The binder covered a largely β-stranded surface of a FlgD/Vpr Ig-like domain-containing protein from a Gemmatimonadota bacterium. The site comprised the edge of the C-terminal strand, the adjoining sheet face and nearby loops, where hydrophobic side chains lay among basic ones.

Target sequence: MHANAPNPFNAETIISFDLPDAGEARLAVFNLAGQQVAQLIDRPLDAGHHTYRWNARTDDGRPLATGVYLYRLEALGMIRSGKRLLLR

Starting minibinder, 79 residues: SEPEQYEMEEPIDPEDDALFLQGSPLGRRRVKRKVKRMLRRAIRRLRRLRAPRLIRKVRRLLPETDRRFAGVPDDEDEQ

Co-folded model of the target and the binder:
Amino acid sequence: MHANAPNPFNAETIISFDLPDAGEARLAVFNLAGQQVAQLIDRPLDAGHHTYRWNARTDDGRPLATGVYLYRLEALGMIRSGKRLLLR
Amino acid sequence: SEPEQYEMEEPIDPEDDALFLQGSPLGRRRVKRKVKRMLRRAIRRLRRLRAPRLIRKVRRLLPETDRRFAGVPDDEDEQ
Repeated sequence: MHANAPNPFNAETIISFDLPDAGEARLAVFNLAGQQVAQLIDRPLDAGHHTYRWNARTDDGRPLATGVYLYRLEALGMIRSGKRLLLR
Repeated sequence: SEPEQYEMEEPIDPEDDALFLQGSPLGRRRVKRKVKRMLRRAIRRLRRLRAPRLIRKVRRLLPETDRRFAGVPDDEDEQ
């Protein structure tokens, strides 16, 4: 998982990761209370580099408030995670 | 002109992620520390961007973080 550079004008969040092999992938976003607020990926992905443009909305389509969010990628029996500060 | 939006990402150790989502006190303490570190780093960068409105938003997140982690001790790494 790669940290993004600061982007003062980006209304969308970009999440990037590399998969060494093809497999099922699940990418979800959680708030600091540990509640899942979005499920971004739940499907097989090919090996390689992946970029997902996330519109910073909950699964209900509501925009996320300013805050820190945790994202969690589960793939290939491994878990990667990161935290993301969103200022709106 | 002042930027209106800002995004910053830092990776979290997968062990911390698992401990935090399980409700572990150690996981909560480690995530609390890393979130606060992230917020302070963001303030430094926003000062360089001359973005006082965004700095105020980050400063508001510090007491919100303390509230969400009430009763969780700080780690020893930043004082």

Binder residues 6 to 12 ran along target residues 81 to 87 and formed backbone hydrogen bonds with them, while three helices supplied further contacts. All structures and outcomes were computed rather than measured, with effects on binding inferred from modelled complexes. Each step was compared with the parent, the best design up to that point, and its substitutions were kept only if it ranked higher.

Step 1 combined Q5→E, at a loop residue that grazed target F9 and its surroundings, with M8→Y, at a strand residue backbone-bonded to target L85. The variant ranked about level with the parent. E5 rested against target R88 and Y8 kept the backbone bond, which needs no particular side chain.

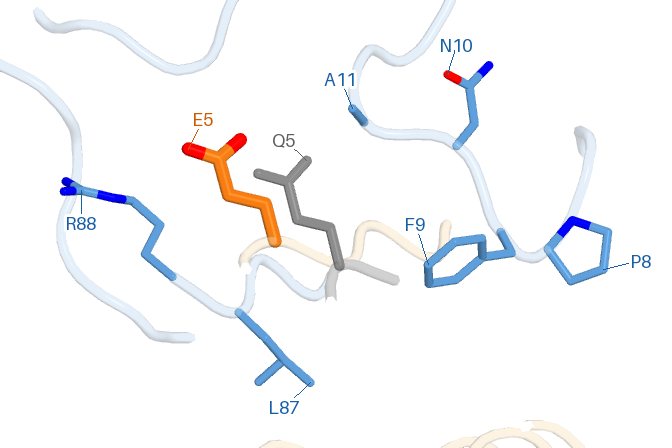
Q5→E near target P8, F9, N10, A11, L87 and R88, with the old side chain gray, the new one orange and target residues blue. Only one of the repeated predictions is pictured each time, with dashes for its possible hydrogen bonds; only those that persist from model to model count as bonds in the text.

Step 2 made E7→Q and I12→L. Strand residue E7 had hydrogen-bonded to target T13 and formed a salt bridge with R84, while loop residue I12 lay against target L70 and S81 to K83. This design ranked higher and became the parent. Q7 hydrogen-bonded to target R84 and touched T13 and L86, and L12 retained the backbone bond to target S81. A neutral amide may suit this mixed polar and nonpolar patch, although neither substitution was tested alone.

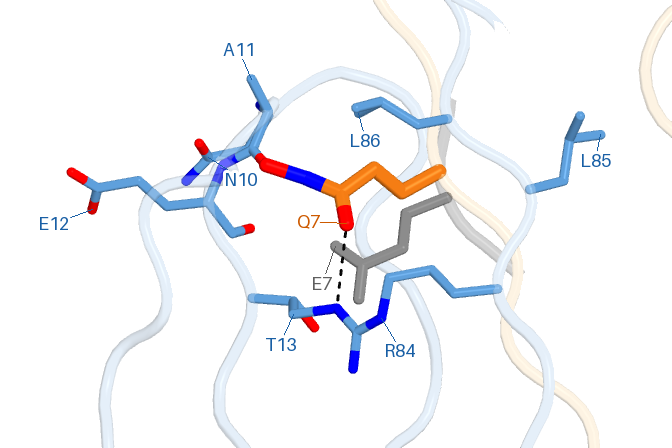
E7→Q among target T13, R84 and L86.

Step 3 paired Q7→R, at the glutamine bonded to target R84, with M38→Y in helix 2, where methionine covered target K83, R84 and L85. The pair ranked lower. Y38 reached target V68 and hydrogen-bonded to the L85 backbone, but R7 found no stable partner. The binder shifted, losing its strand bonds to target L85 and L87. Repulsion between R7 and target R84, or competition from the tyrosine hydroxyl for the target backbone, could have been responsible.

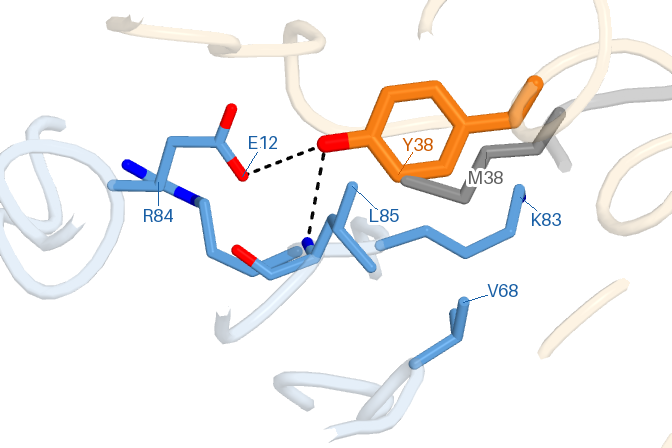
M38→Y beside target V68, K83, R84 and L85.

In step 4, Q7→F replaced the contact with target T13, R84 and L86, and F20→S replaced a helix 1 ring lying on target L32, G34 and L70. The result ranked below the parent. In a shifted pose, F7 spread onto target A11, E12, W54 and A56, whereas S20 held no lasting contact. Binder E9 and E10 lost hydrogen bonds to target Y71 and K83. The new ring may have pulled the strand askew, and serine probably left a hydrophobic patch uncovered.

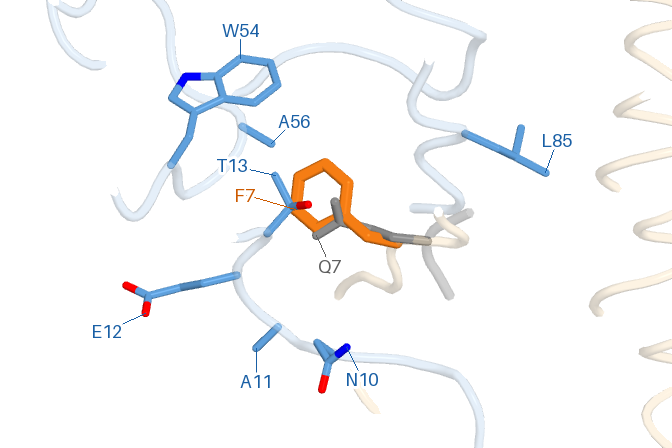
Q7→F with target N10 to T13, W54 and A56.

Step 5 introduced L21→F in helix 1, where leucine touched target F30, G34 and R72, and K34→G in helix 2, where lysine only brushed target K83. The ranking hardly moved. F21 met target F30, L70 and R72, but binder L12 left target L70 and binder E10 lost its salt bridge, so gains and losses may have cancelled.

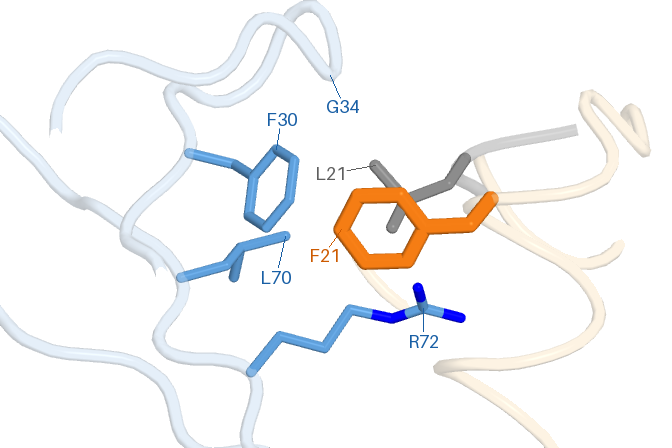
L21→F near target F30, G34, L70 and R72.

Step 6 joined F20→L, over target L32, G34 and L70, to L39→F, at a helix 2 contact with target L85. It ranked alongside the parent. L20 made only glancing contact, while F39 touched target V68 as well as L85. Added packing in one helix possibly offset its loss in the other.

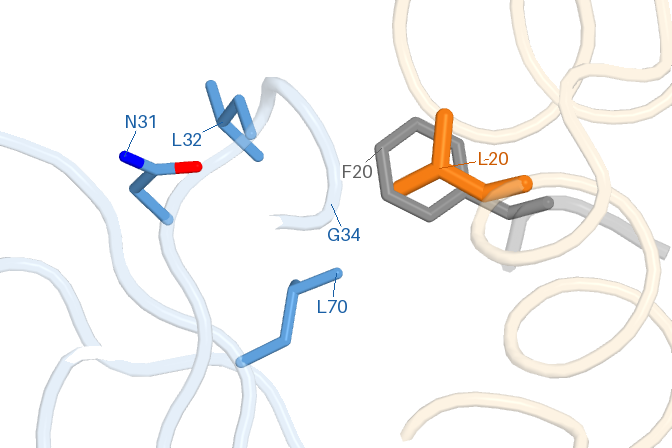
F20→L beside target N31, L32, G34 and L70.

Step 7 made D17→L and M38→F. In helix 1, D17 had formed a salt bridge with target R72 and a hydrogen bond with S81, while M38 lay across target K83 to L85. The variant ranked higher, and both substitutions were carried forward. L17 packed against target L70, R72 and S81, and F38 added target V68 to methionine's contacts. Binder Y6 and L49 also gained contact with target F9. Better burial of nonpolar surface, including the aliphatic stems of basic residues, plausibly outweighed the lost polar bonds, but the credit belonged to the pair.

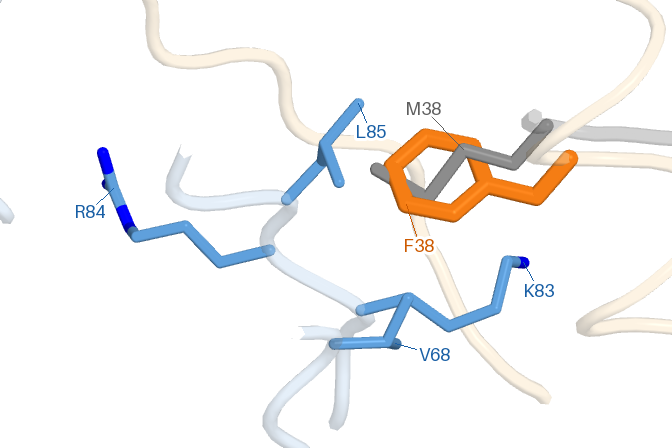
M38→F against target V68, K83, R84 and L85.

Step 8 combined Q5→E, next to target R88, with L54→I in helix 3, where leucine touched target F9 and L87. This combination ranked lower than the new parent. Although E5 formed a salt bridge with target R88, binder I54, L49 and A51 all lost contact with target F9. Since Q5→E had been tolerated in step 1, the β-branched isoleucine was the likelier cause, though it was not isolated.

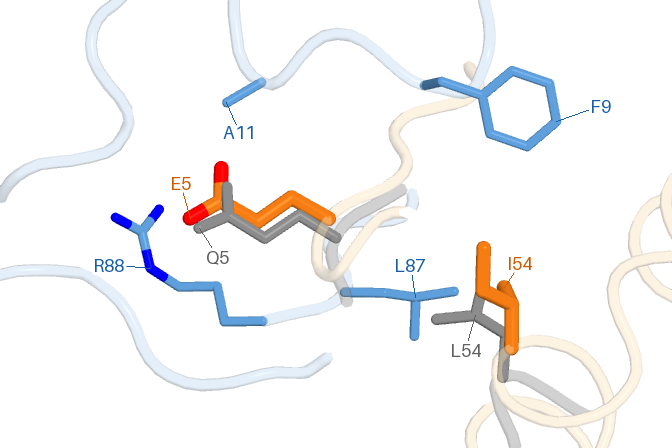
Q5→E and L54→I with target F9, A11, L87 and R88.

Step 9 exchanged neighbouring side chains through F38→L and L39→F. Both old residues had touched target V68, and F38 also covered target K83 to L85. No clear change in rank followed. L38 kept target K83 and L85, and F39 kept V68, suggesting that this patch accepted more than one hydrophobic arrangement.

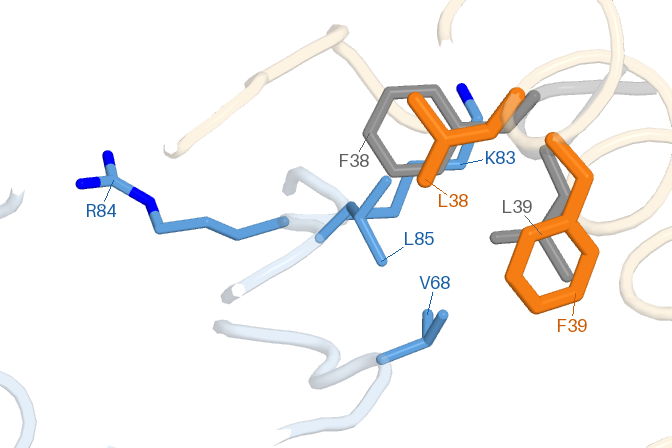
F38→L and L39→F over target V68, K83, R84 and L85.

In step 10, L17→I altered the contact with target L70, R72 and S81, and R68→V altered a helix 3 contact with target L32. The design ranked about the same. I17 gave up target L70, but binder L12 took it over, perhaps compensating. The valine still reached target L32.

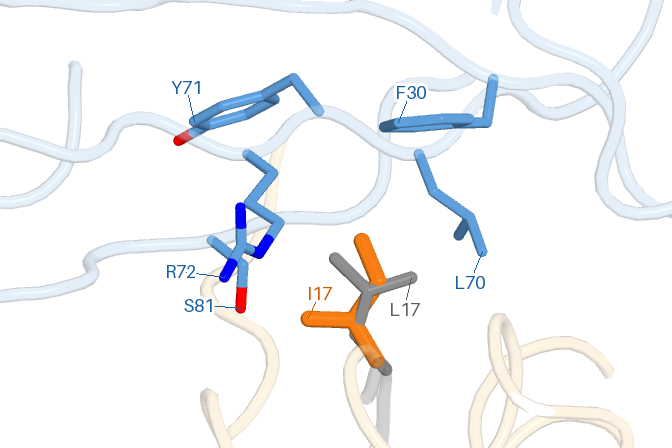
L17→I near target F30, L70, Y71, R72 and S81.

Step 11 placed L61→T and R68→E in helix 3, where leucine had met target T66 and G67 and arginine had met L32. Parent and variant ranked similarly. T61 kept only target T66, and E68 stayed on target L32, a contact apparently indifferent to charge.

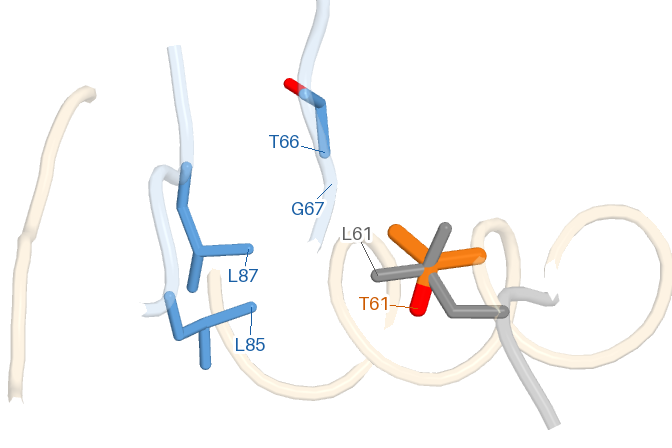
L61→T beside target T66, G67, L85 and L87.

Step 12 made L12→I, along target S81 to K83, and R68→T, against target L32. The rank was essentially unchanged. I12 lost target K83 but kept the S81 backbone bond, and T68 still touched target L32. Tolerance of this reversal hinted that E7→Q had mattered more in step 2, although the background differed.

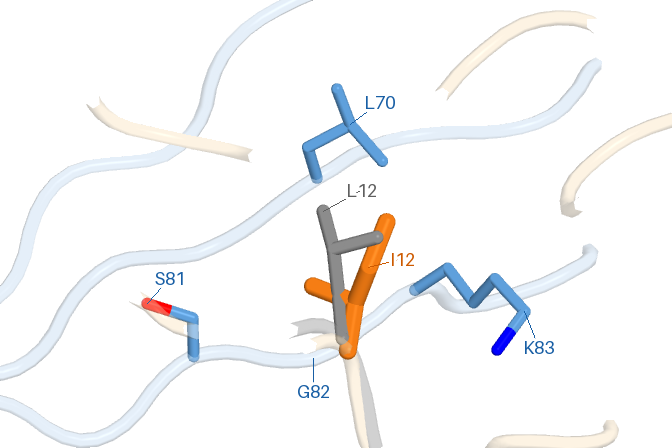
L12→I with target L70, S81, G82 and K83.

Step 13 coupled L17→F, over target L70, R72 and S81, with F38→D, over target V68 and K83 to L85. It ranked far lower. F17 added target F30 and Y71, and D38 formed a salt bridge with target K83 but lost V68, R84 and L85. The binder moved, and its Y6 lost the backbone bond to target L87. A carboxylate on a hydrophobic patch was probably costly, though the bulk of F17 may have contributed.

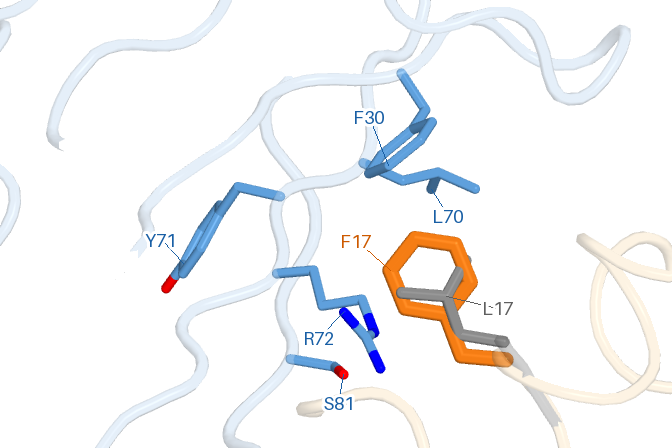
L17→F among target F30, L70, Y71, R72 and S81.

Step 14 introduced L12→N, beside target S81 to K83, and K57→R, at a helix 3 lysine bonded to the backbone of target R88. The variant ranked on a par with the parent. Both residues kept their contacts, with N12 adding hydrogen bonds to target S81 and K83, and R57 to target T66. These bonds may merely have replaced bonds to water.

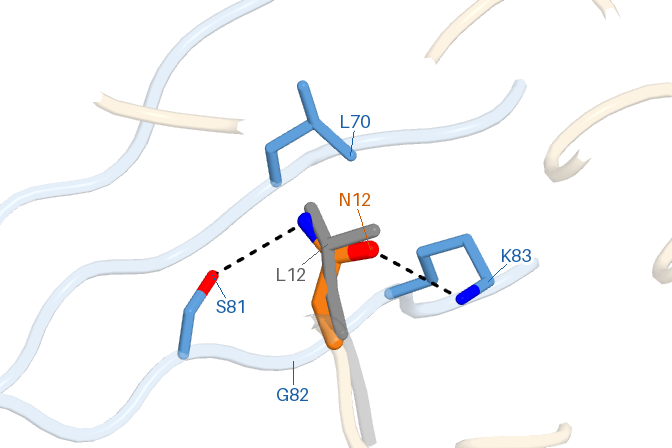
L12→N near target L70, S81, G82 and K83.

Step 15 paired M8→L, at the backbone link to target L85, with A51→Y, at a loop contact with target F9. The pair ranked neither clearly higher nor lower. L8 added packing against target L85, whereas Y51 had no consistent contact and binder P3, Y6 and L49 left target F9. The contacts did not explain why losses at F9 were tolerated here but not in step 8.

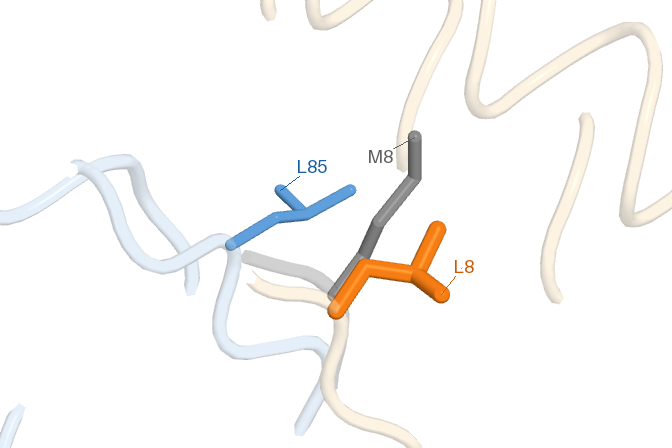
M8→L next to target L85.

Step 16 made E4→R and Q5→H in the N-terminal loop, where E4 skimmed target L87 and R88 and Q5 leaned on R88. The ranking stayed roughly where it was. R4 remained peripheral and H5 added target A11, consistent with a permissive edge of the interface.

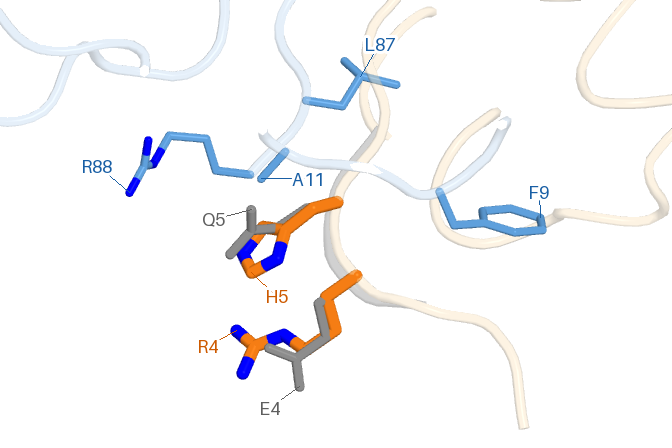
E4→R and Q5→H near target F9, A11, L87 and R88.

Step 17 shortened strand side chains through E9→A and E10→A. E9 had hydrogen-bonded to target Y71, and the glutamates had formed salt bridges with target R84 and K83, respectively. The design ranked close to the parent. Those side-chain bonds disappeared, but A10 kept its backbone bond to target K83, and target E12 gained a hydrogen bond from the A9 backbone and a salt bridge with binder R45. The original bridges presumably contributed little or were compensated.

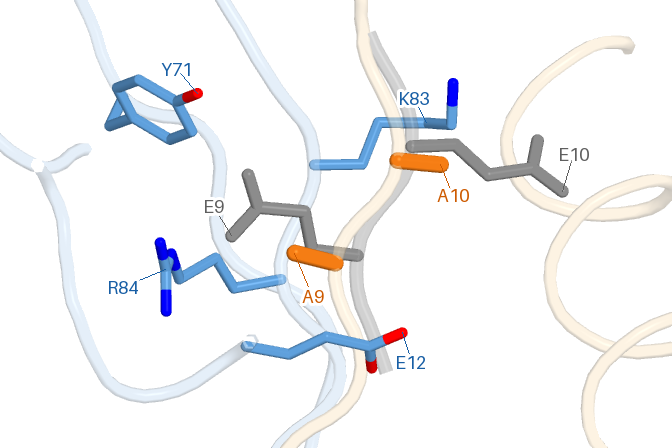
E9→A and E10→A with target E12, Y71, K83 and R84.

The best design overall came from step 7. It carried E7→Q, I12→L, D17→L and M38→F, ranked far higher than the starting design and had a confidently predicted interface.

Final sequence: SEPEQYQMEEPLDPEDLALFLQGSPLGRRRVKRKVKRFLRRAIRRLRRLRAPRLIRKVRRLLPETDRRFAGVPDDEDEQ

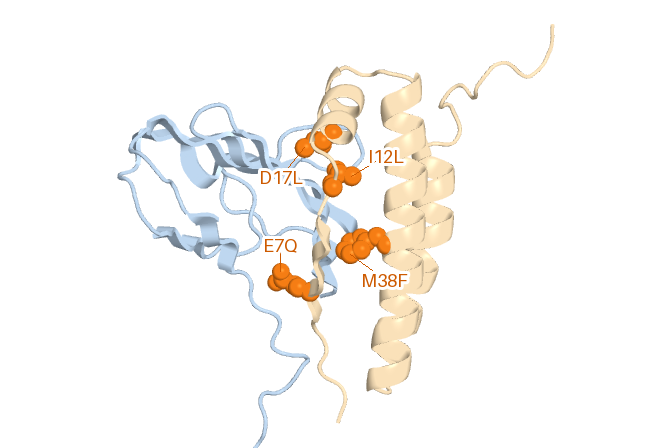
The final complex, with the target pale blue, the binder pale orange and side chains that differ from the start as orange spheres.

The predictions favored a binder whose residues 6, 8, 10 and 12 stayed backbone-paired with target L87, L85, K83 and S81, with considerable side-chain freedom at 8, 9, 10 and 12. They favored glutamine at binder position 7, an aliphatic residue at 17 near target L70 and R72, and hydrophobic residues at 38 and 39 over target V68 and L85. Nonpolar binder residues 20 and 21 covered target F30, L32 and G34, and leucine at 54 spanned target F9 and L87. Extra polar bonds brought no evident predicted gain. Subject to every substitution having been tested in a pair, the choices to avoid in the binder were arginine or phenylalanine at 7, phenylalanine at 17, serine at 20, isoleucine at 54, and tyrosine or especially aspartate at 38.